The target is a DUF1659 domain-containing protein from Eubacteriales.

Target sequence: MAIVKMDERRSASCRFVTGMNPEGSETYMTRTIANFKVESLLDDVYEVAGMMASLYPYSIKNINMNERCELVEG

Starting minibinder sequence: SKKLKKLKKILSGMSAEELEKLLAEFTEALKESARQGKEPSEETMEIYVLILKVLGTALEKMPGEPKADSPEVRRIIKAAKLLPQ

Predicted structure:
Amino acid sequence: MAIVKMDERRSASCRFVTGMNPEGSETYMTRTIANFKVESLLDDVYEVAGMMASLYPYSIKNINMNERCELVEG
Amino acid sequence: SKKLKKLKKILSGMSAEELEKLLAEFTEALKESARQGKEPSEETMEIYVLILKVLGTALEKMPGEPKADSPEVRRIIKAAKLLPQ
């Protein structure tokens, strides 16, 4: 195997409802709310991310998980 | 940062009971701030995470205590394990 992952990172971001435009559609913003160990379970990520997101003054639209890594020759 | 390292030393000297009280008070203050429409700062969220991590470690180390039976305690320990320092 010639290519491996390096510097693997996992985070959760939350899409918050920030208001409504004049046309009646919701407006949003996104914030990274927590970083996690890469081997975390999705159920646990969701629960903890929700806990963190509840400290913001906005309604939650979505909780997203973001994963990134560097690909390097092993 | 130096500020977070100093805070971690202070928190590590506190009992689990003291840390639970601190977390509850800090959480309540953050929720009140949110009701006023204020977004938590990055530093504030780092402090919150640090309190969770130190408390979770202290709760895991308590010998013979059944506090880990509480859903709230399990949530705190889980959060402490998932969140990197």

Every structure and binding outcome described here comes from computational prediction, and none has been measured.

The first step is E39D, in a binder loop. The original glutamate forms a salt bridge with target R31, lies against target Y56 and Y58, and hydrogen-bonds to Y58. Predicted binding is essentially unchanged, and the starting design remains the baseline, the best design so far on which each new edit is made. Aspartate keeps the interactions with R31 and Y58 but no longer reaches Y56. The two acids seem to serve about equally here.

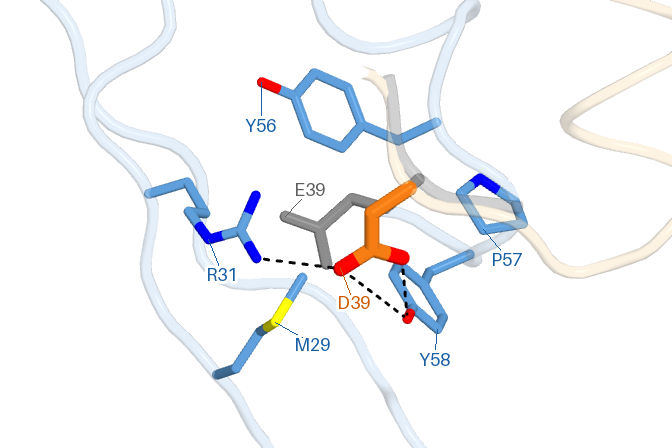
Binder edit E39D, with the old side chain in gray, the new one in orange, and target M29, R31, Y56, P57 and Y58 in blue. Dashes in these pictures mark polar contacts in a single prediction; only those that persist from model to model count as bonds in the text.

E39A removes the same glutamate's carboxylate, the group that pairs with target R31. The result is a large predicted gain, and the edit joins the baseline. Alanine rests against target P57 and Y58. Elsewhere, binder M45 moves from target M52 and L55 to Y56, binder L52 meets target M52, and binder E60 pairs with target K37, while binder R75 loses its salt bridge to target E47. A plausible reading is that either acid costs more to strip of water than its polar bonds repay, whereas a methyl group lets the loop settle against the target's rings.

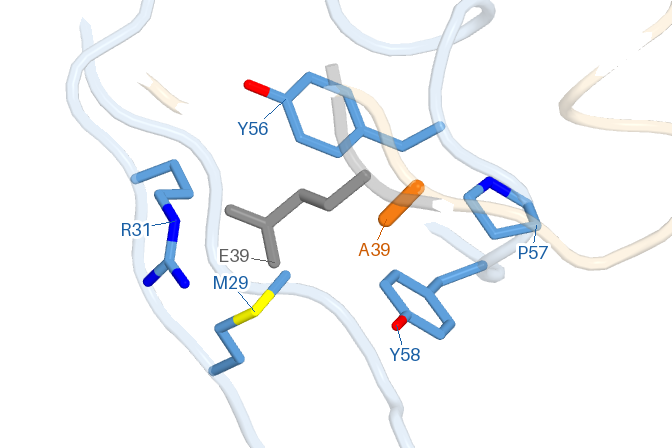
Binder edit E39A among target M29, R31, Y56, P57 and Y58.

In helix 4 of the binder, R75L replaces an arginine that now only grazes target E47 and M51. Predicted binding is reduced, so arginine stays. Leucine sits more fully against both residues, and some packing appears elsewhere, but binder L52, E60 and K78 lose contacts with target M52, K37 and E47, respectively. A positive charge near the acidic E47 may be worth more than the added nonpolar contact.

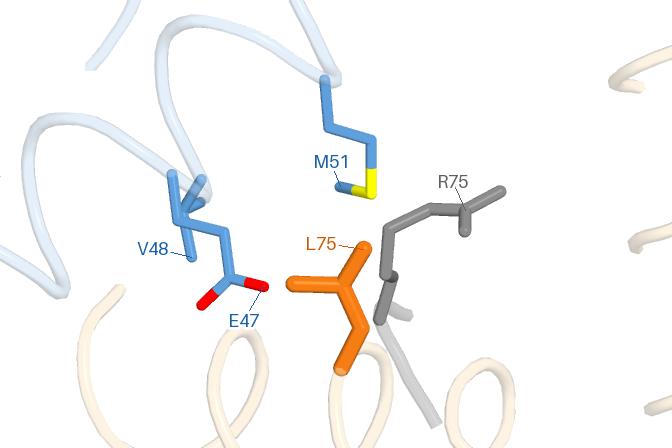
Binder edit R75L beside target E47, V48 and M51.

The next step, K38I, alters a binder loop lysine that has only marginal contact with target P57. It brings a large predicted loss and is set aside. Isoleucine is just as peripheral to P57, and the same contacts of binder L52, E60 and K78 disappear. The local contacts do not explain a loss this large, though a β-branched residue may distort the loop next to binder A39.

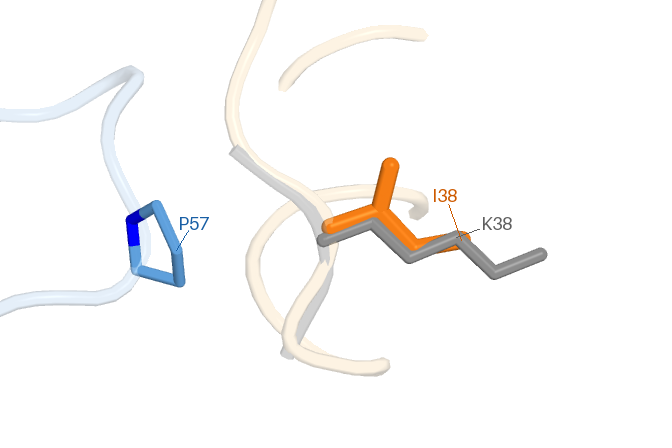
Binder edit K38I near target P57.

K31Q removes the charge from a lysine in binder helix 2 that brushes target L55. Predicted binding stays about the same, and the baseline keeps lysine. Glutamine touches L55 just as lightly, which suggests that this charge contributes little to recognition.

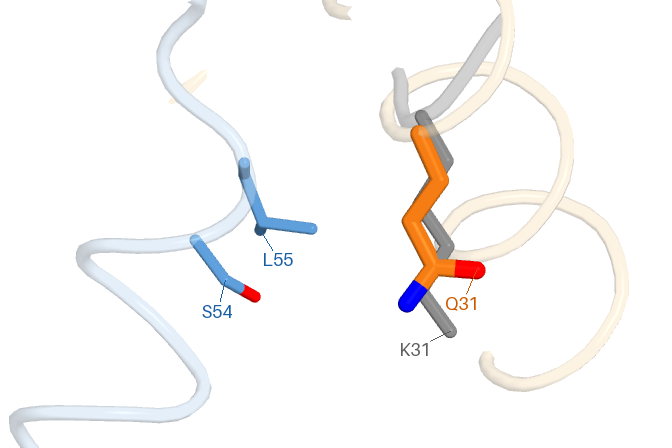
Binder edit K31Q with target S54 and L55.

Near the binder's C-terminus, L83I exchanges a leucine lying against target F36 for its isomer. This edit is expected to enhance affinity and is carried forward. Isoleucine contacts target A34 instead, and the neighboring binder P84 gains contact with target K37. Branching closer to the backbone may favor an extended tail that fits this stretch of the target. The gain comes even though binder E60 loses its salt bridge to K37 and binder K78 its packing against target E47, so those contacts alone probably do not decide an outcome.

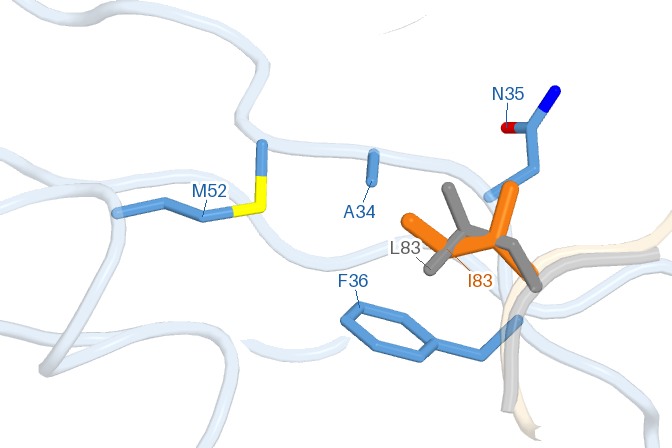
Binder edit L83I alongside target A34, N35, F36 and M52.

P40E puts glutamate in place of the binder loop proline that sits against target Y56. Predicted binding is sharply reduced, and proline is retained. The binder can no longer be placed reliably on the target, so no new contacts can be described. Proline restricts the backbone and offers a nonpolar ring to the tyrosine. Giving up both features while adding a charge may account for the loss.

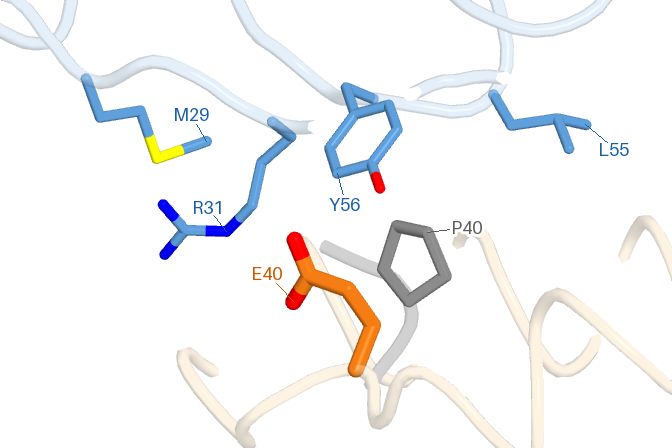
Binder edit P40E with target M29, R31, L55 and Y56.

In binder helix 4, A79I enlarges an alanine that contacts target V48. The edit is expected to hurt and is not kept. Isoleucine still meets V48, and binder M45 and V49 gain contact with target M52. However, binder A34, R75 and K78 lose their packing against target Y56, E47 and V48, respectively, and binder K53 comes close to the like-charged target K37. The extra bulk probably wedges apart surfaces that alanine allows to meet.

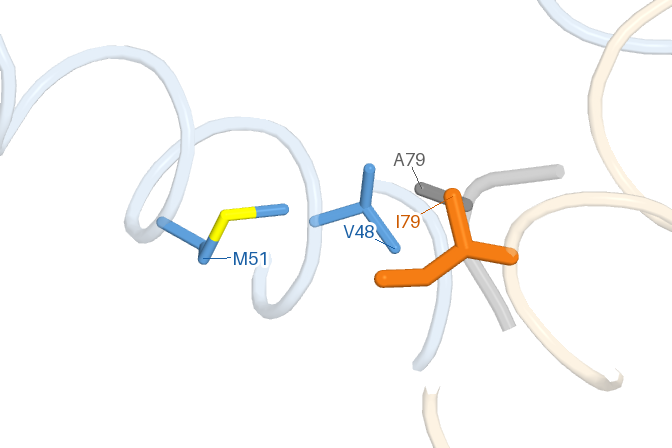
Binder edit A79I facing target V48 and M51.

P40F returns to the binder proline on target Y56, this time with an aromatic replacement. The predicted loss is large, and the baseline stands. Phenylalanine reaches target L55 as well as Y56, but binder A34 parts from Y56 and binder A39 from target P57. Since a charged and a hydrophobic substitute both fare badly, proline's compact shape or its restraint of the loop is likely to be what matters.

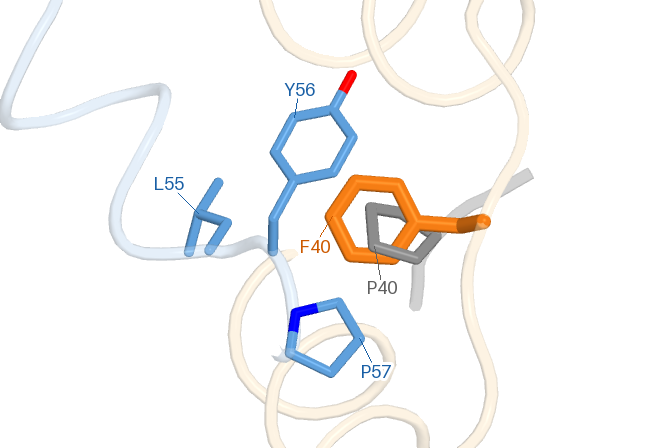
Binder edit P40F next to target L55, Y56 and P57.

L30V shortens a leucine in binder helix 2 that rests on target L55. Affinity is expected to fall steeply, so leucine remains. Valine hardly reaches L55, and the binder shifts on the target: its A34 leaves target Y56, and its Y48 and L52 leave target M52. Leucine's length appears to hold this hydrophobic patch in register, and valine's weaker preference for helices may add to the cost.

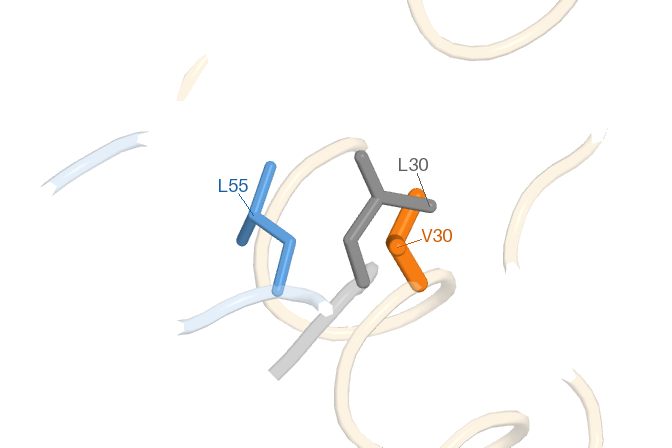
Binder edit L30V opposite target L55.

In binder helix 3, L52S substitutes a small polar residue for the leucine touching target M52. Predicted binding is reduced, and the edit is dropped. Serine makes no consistent contact with the target, and the binder adopts a different pose. The leucine probably helps to position the binder by covering the methionine, which a short hydroxyl side chain is poorly suited to do.

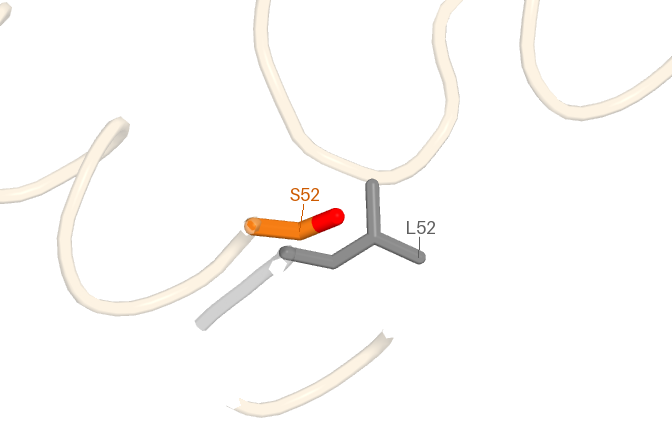
Binder edit L52S, with the old binder laid onto the new pose and no target residue near enough to be drawn.

P84A edits the proline in the binder's tail, which lies along target N35, F36 and K37. Predicted binding is improved, and this design becomes the baseline. Alanine stays against N35 and F36 and adds a backbone-to-backbone hydrogen bond with N35. Binder E60 regains its salt bridge to target K37, and binder K78 takes over from R75 in packing against target E47. Unlike proline, alanine has a backbone NH to donate, which may let the tail pair more fully with the end of the target's strand.

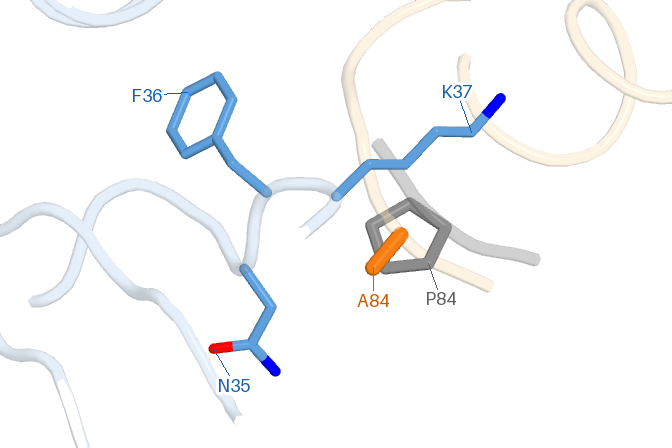
Binder edit P84A along target N35, F36 and K37.

Y48L removes an aromatic ring from binder helix 3, where tyrosine covers target M52 and L55. There is no clear predicted gain or loss, and tyrosine is kept. Leucine only skims those residues, but binder T27 and K31 now pack against L55, perhaps making up the difference.

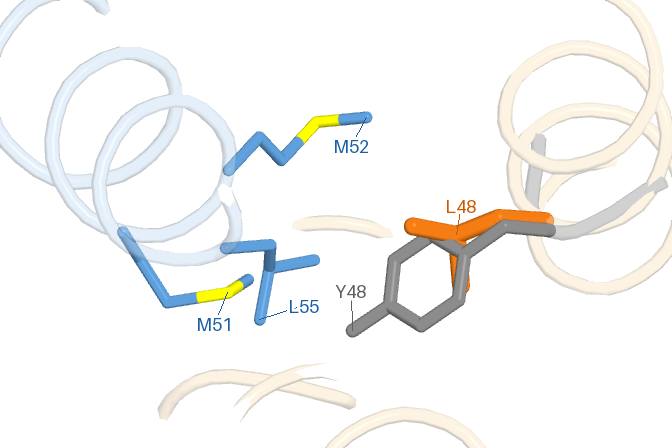
Binder edit Y48L near target M51, M52 and L55.

Y48F takes only the hydroxyl from the same tyrosine over target M52 and L55. Predicted binding is again about unchanged, leaving the baseline as it is. Phenylalanine preserves the packing against both residues, so the hydroxyl appears dispensable.

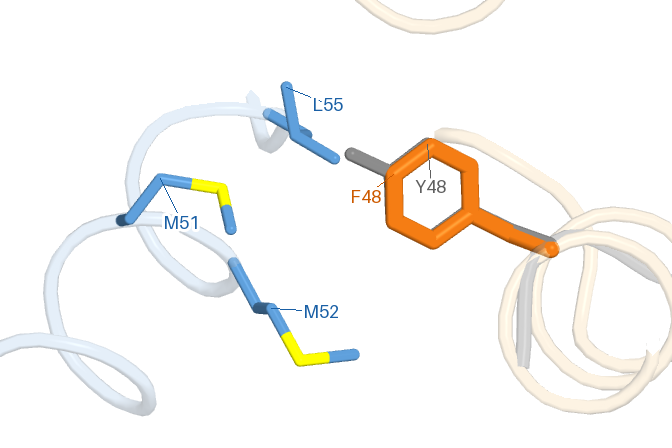
Binder edit Y48F with target M51, M52 and L55.

E43S replaces a glutamate in binder helix 3 that has no lasting contact with the target. The edit is predicted to be neutral and is not adopted. Serine does not engage the target either, as would suit a position outside the interface.

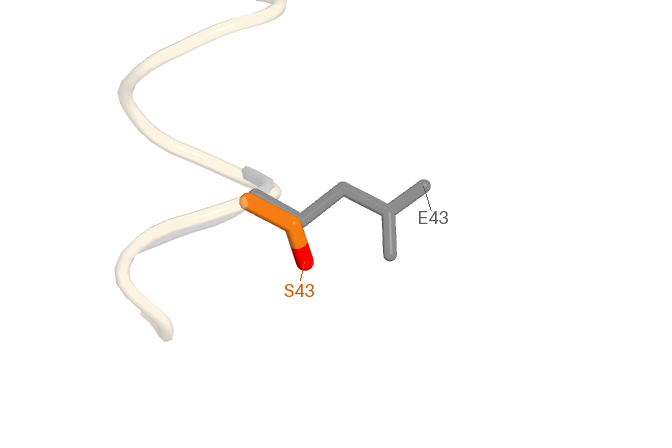
Binder edit E43S, with no target residue close enough to be shown.

M45E introduces an acid into the same helix, where methionine leans on target Y56. This step is expected to reduce affinity, and methionine stays. Glutamate hydrogen-bonds to Y56 and binder A79 picks up target M51, while binder I83 loses target A34. As at binder position 39, a hydrogen bond to tyrosine seems to be poor compensation for placing a carboxylate against a largely nonpolar surface.

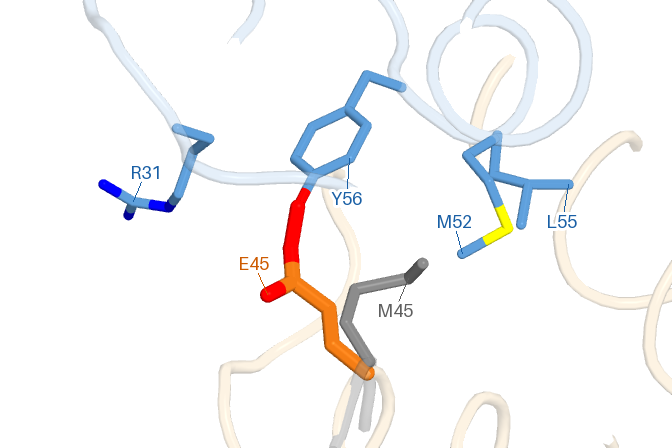
Binder edit M45E among target R31, M52, L55 and Y56.

The best design overall carries E39A, L83I and P84A. Its predicted binding is greatly improved over the start, and its interface is modelled with confidence.

Final sequence: SKKLKKLKKILSGMSAEELEKLLAEFTEALKESARQGKAPSEETMEIYVLILKVLGTALEKMPGEPKADSPEVRRIIKAAKLIAQ

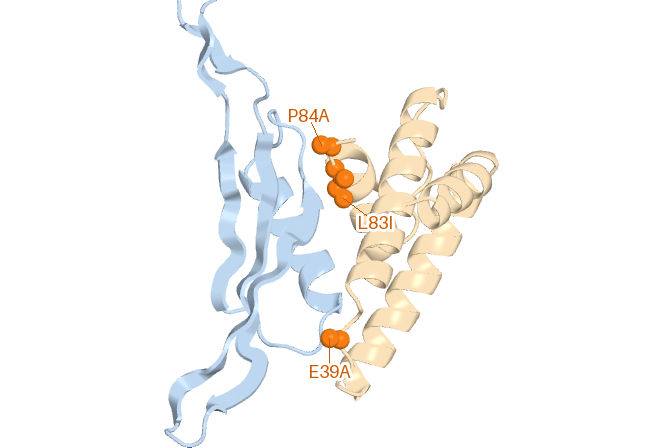
The whole final complex, with the target in pale blue, the binder in pale orange, and the side chains from E39A, L83I and P84A as orange spheres.

The predictions favor a binder that covers target M52, L55, Y56, P57 and Y58 with closely fitted nonpolar side chains. On the binder, this means leucine at positions 30 and 52, methionine at 45, proline at 40 and a small, uncharged alanine at 39, with A34 completing the patch. Position 48 accepts tyrosine, phenylalanine or leucine, and positions 31 and 43 tolerate the polar replacements tried.

Against the target helix bearing D44, E47, V48 and M51, the favored binder keeps a small alanine at 79 and arginine at 75, while its K78 supplies salt bridges to the two acids. Along target A34 to K37, the predictions favor backbone hydrogen bonding through binder K81, L82 and A84, with isoleucine at 83 and an available backbone NH at 84.

They disfavor acids at binder positions 39, 40 and 45, added bulk at 40 or 79, shorter side chains at 30 or 52, isoleucine at 38 and leucine at 75. A new contact at one position is a poor guide by itself, since several edits that add one also disturb packing elsewhere and lower predicted binding.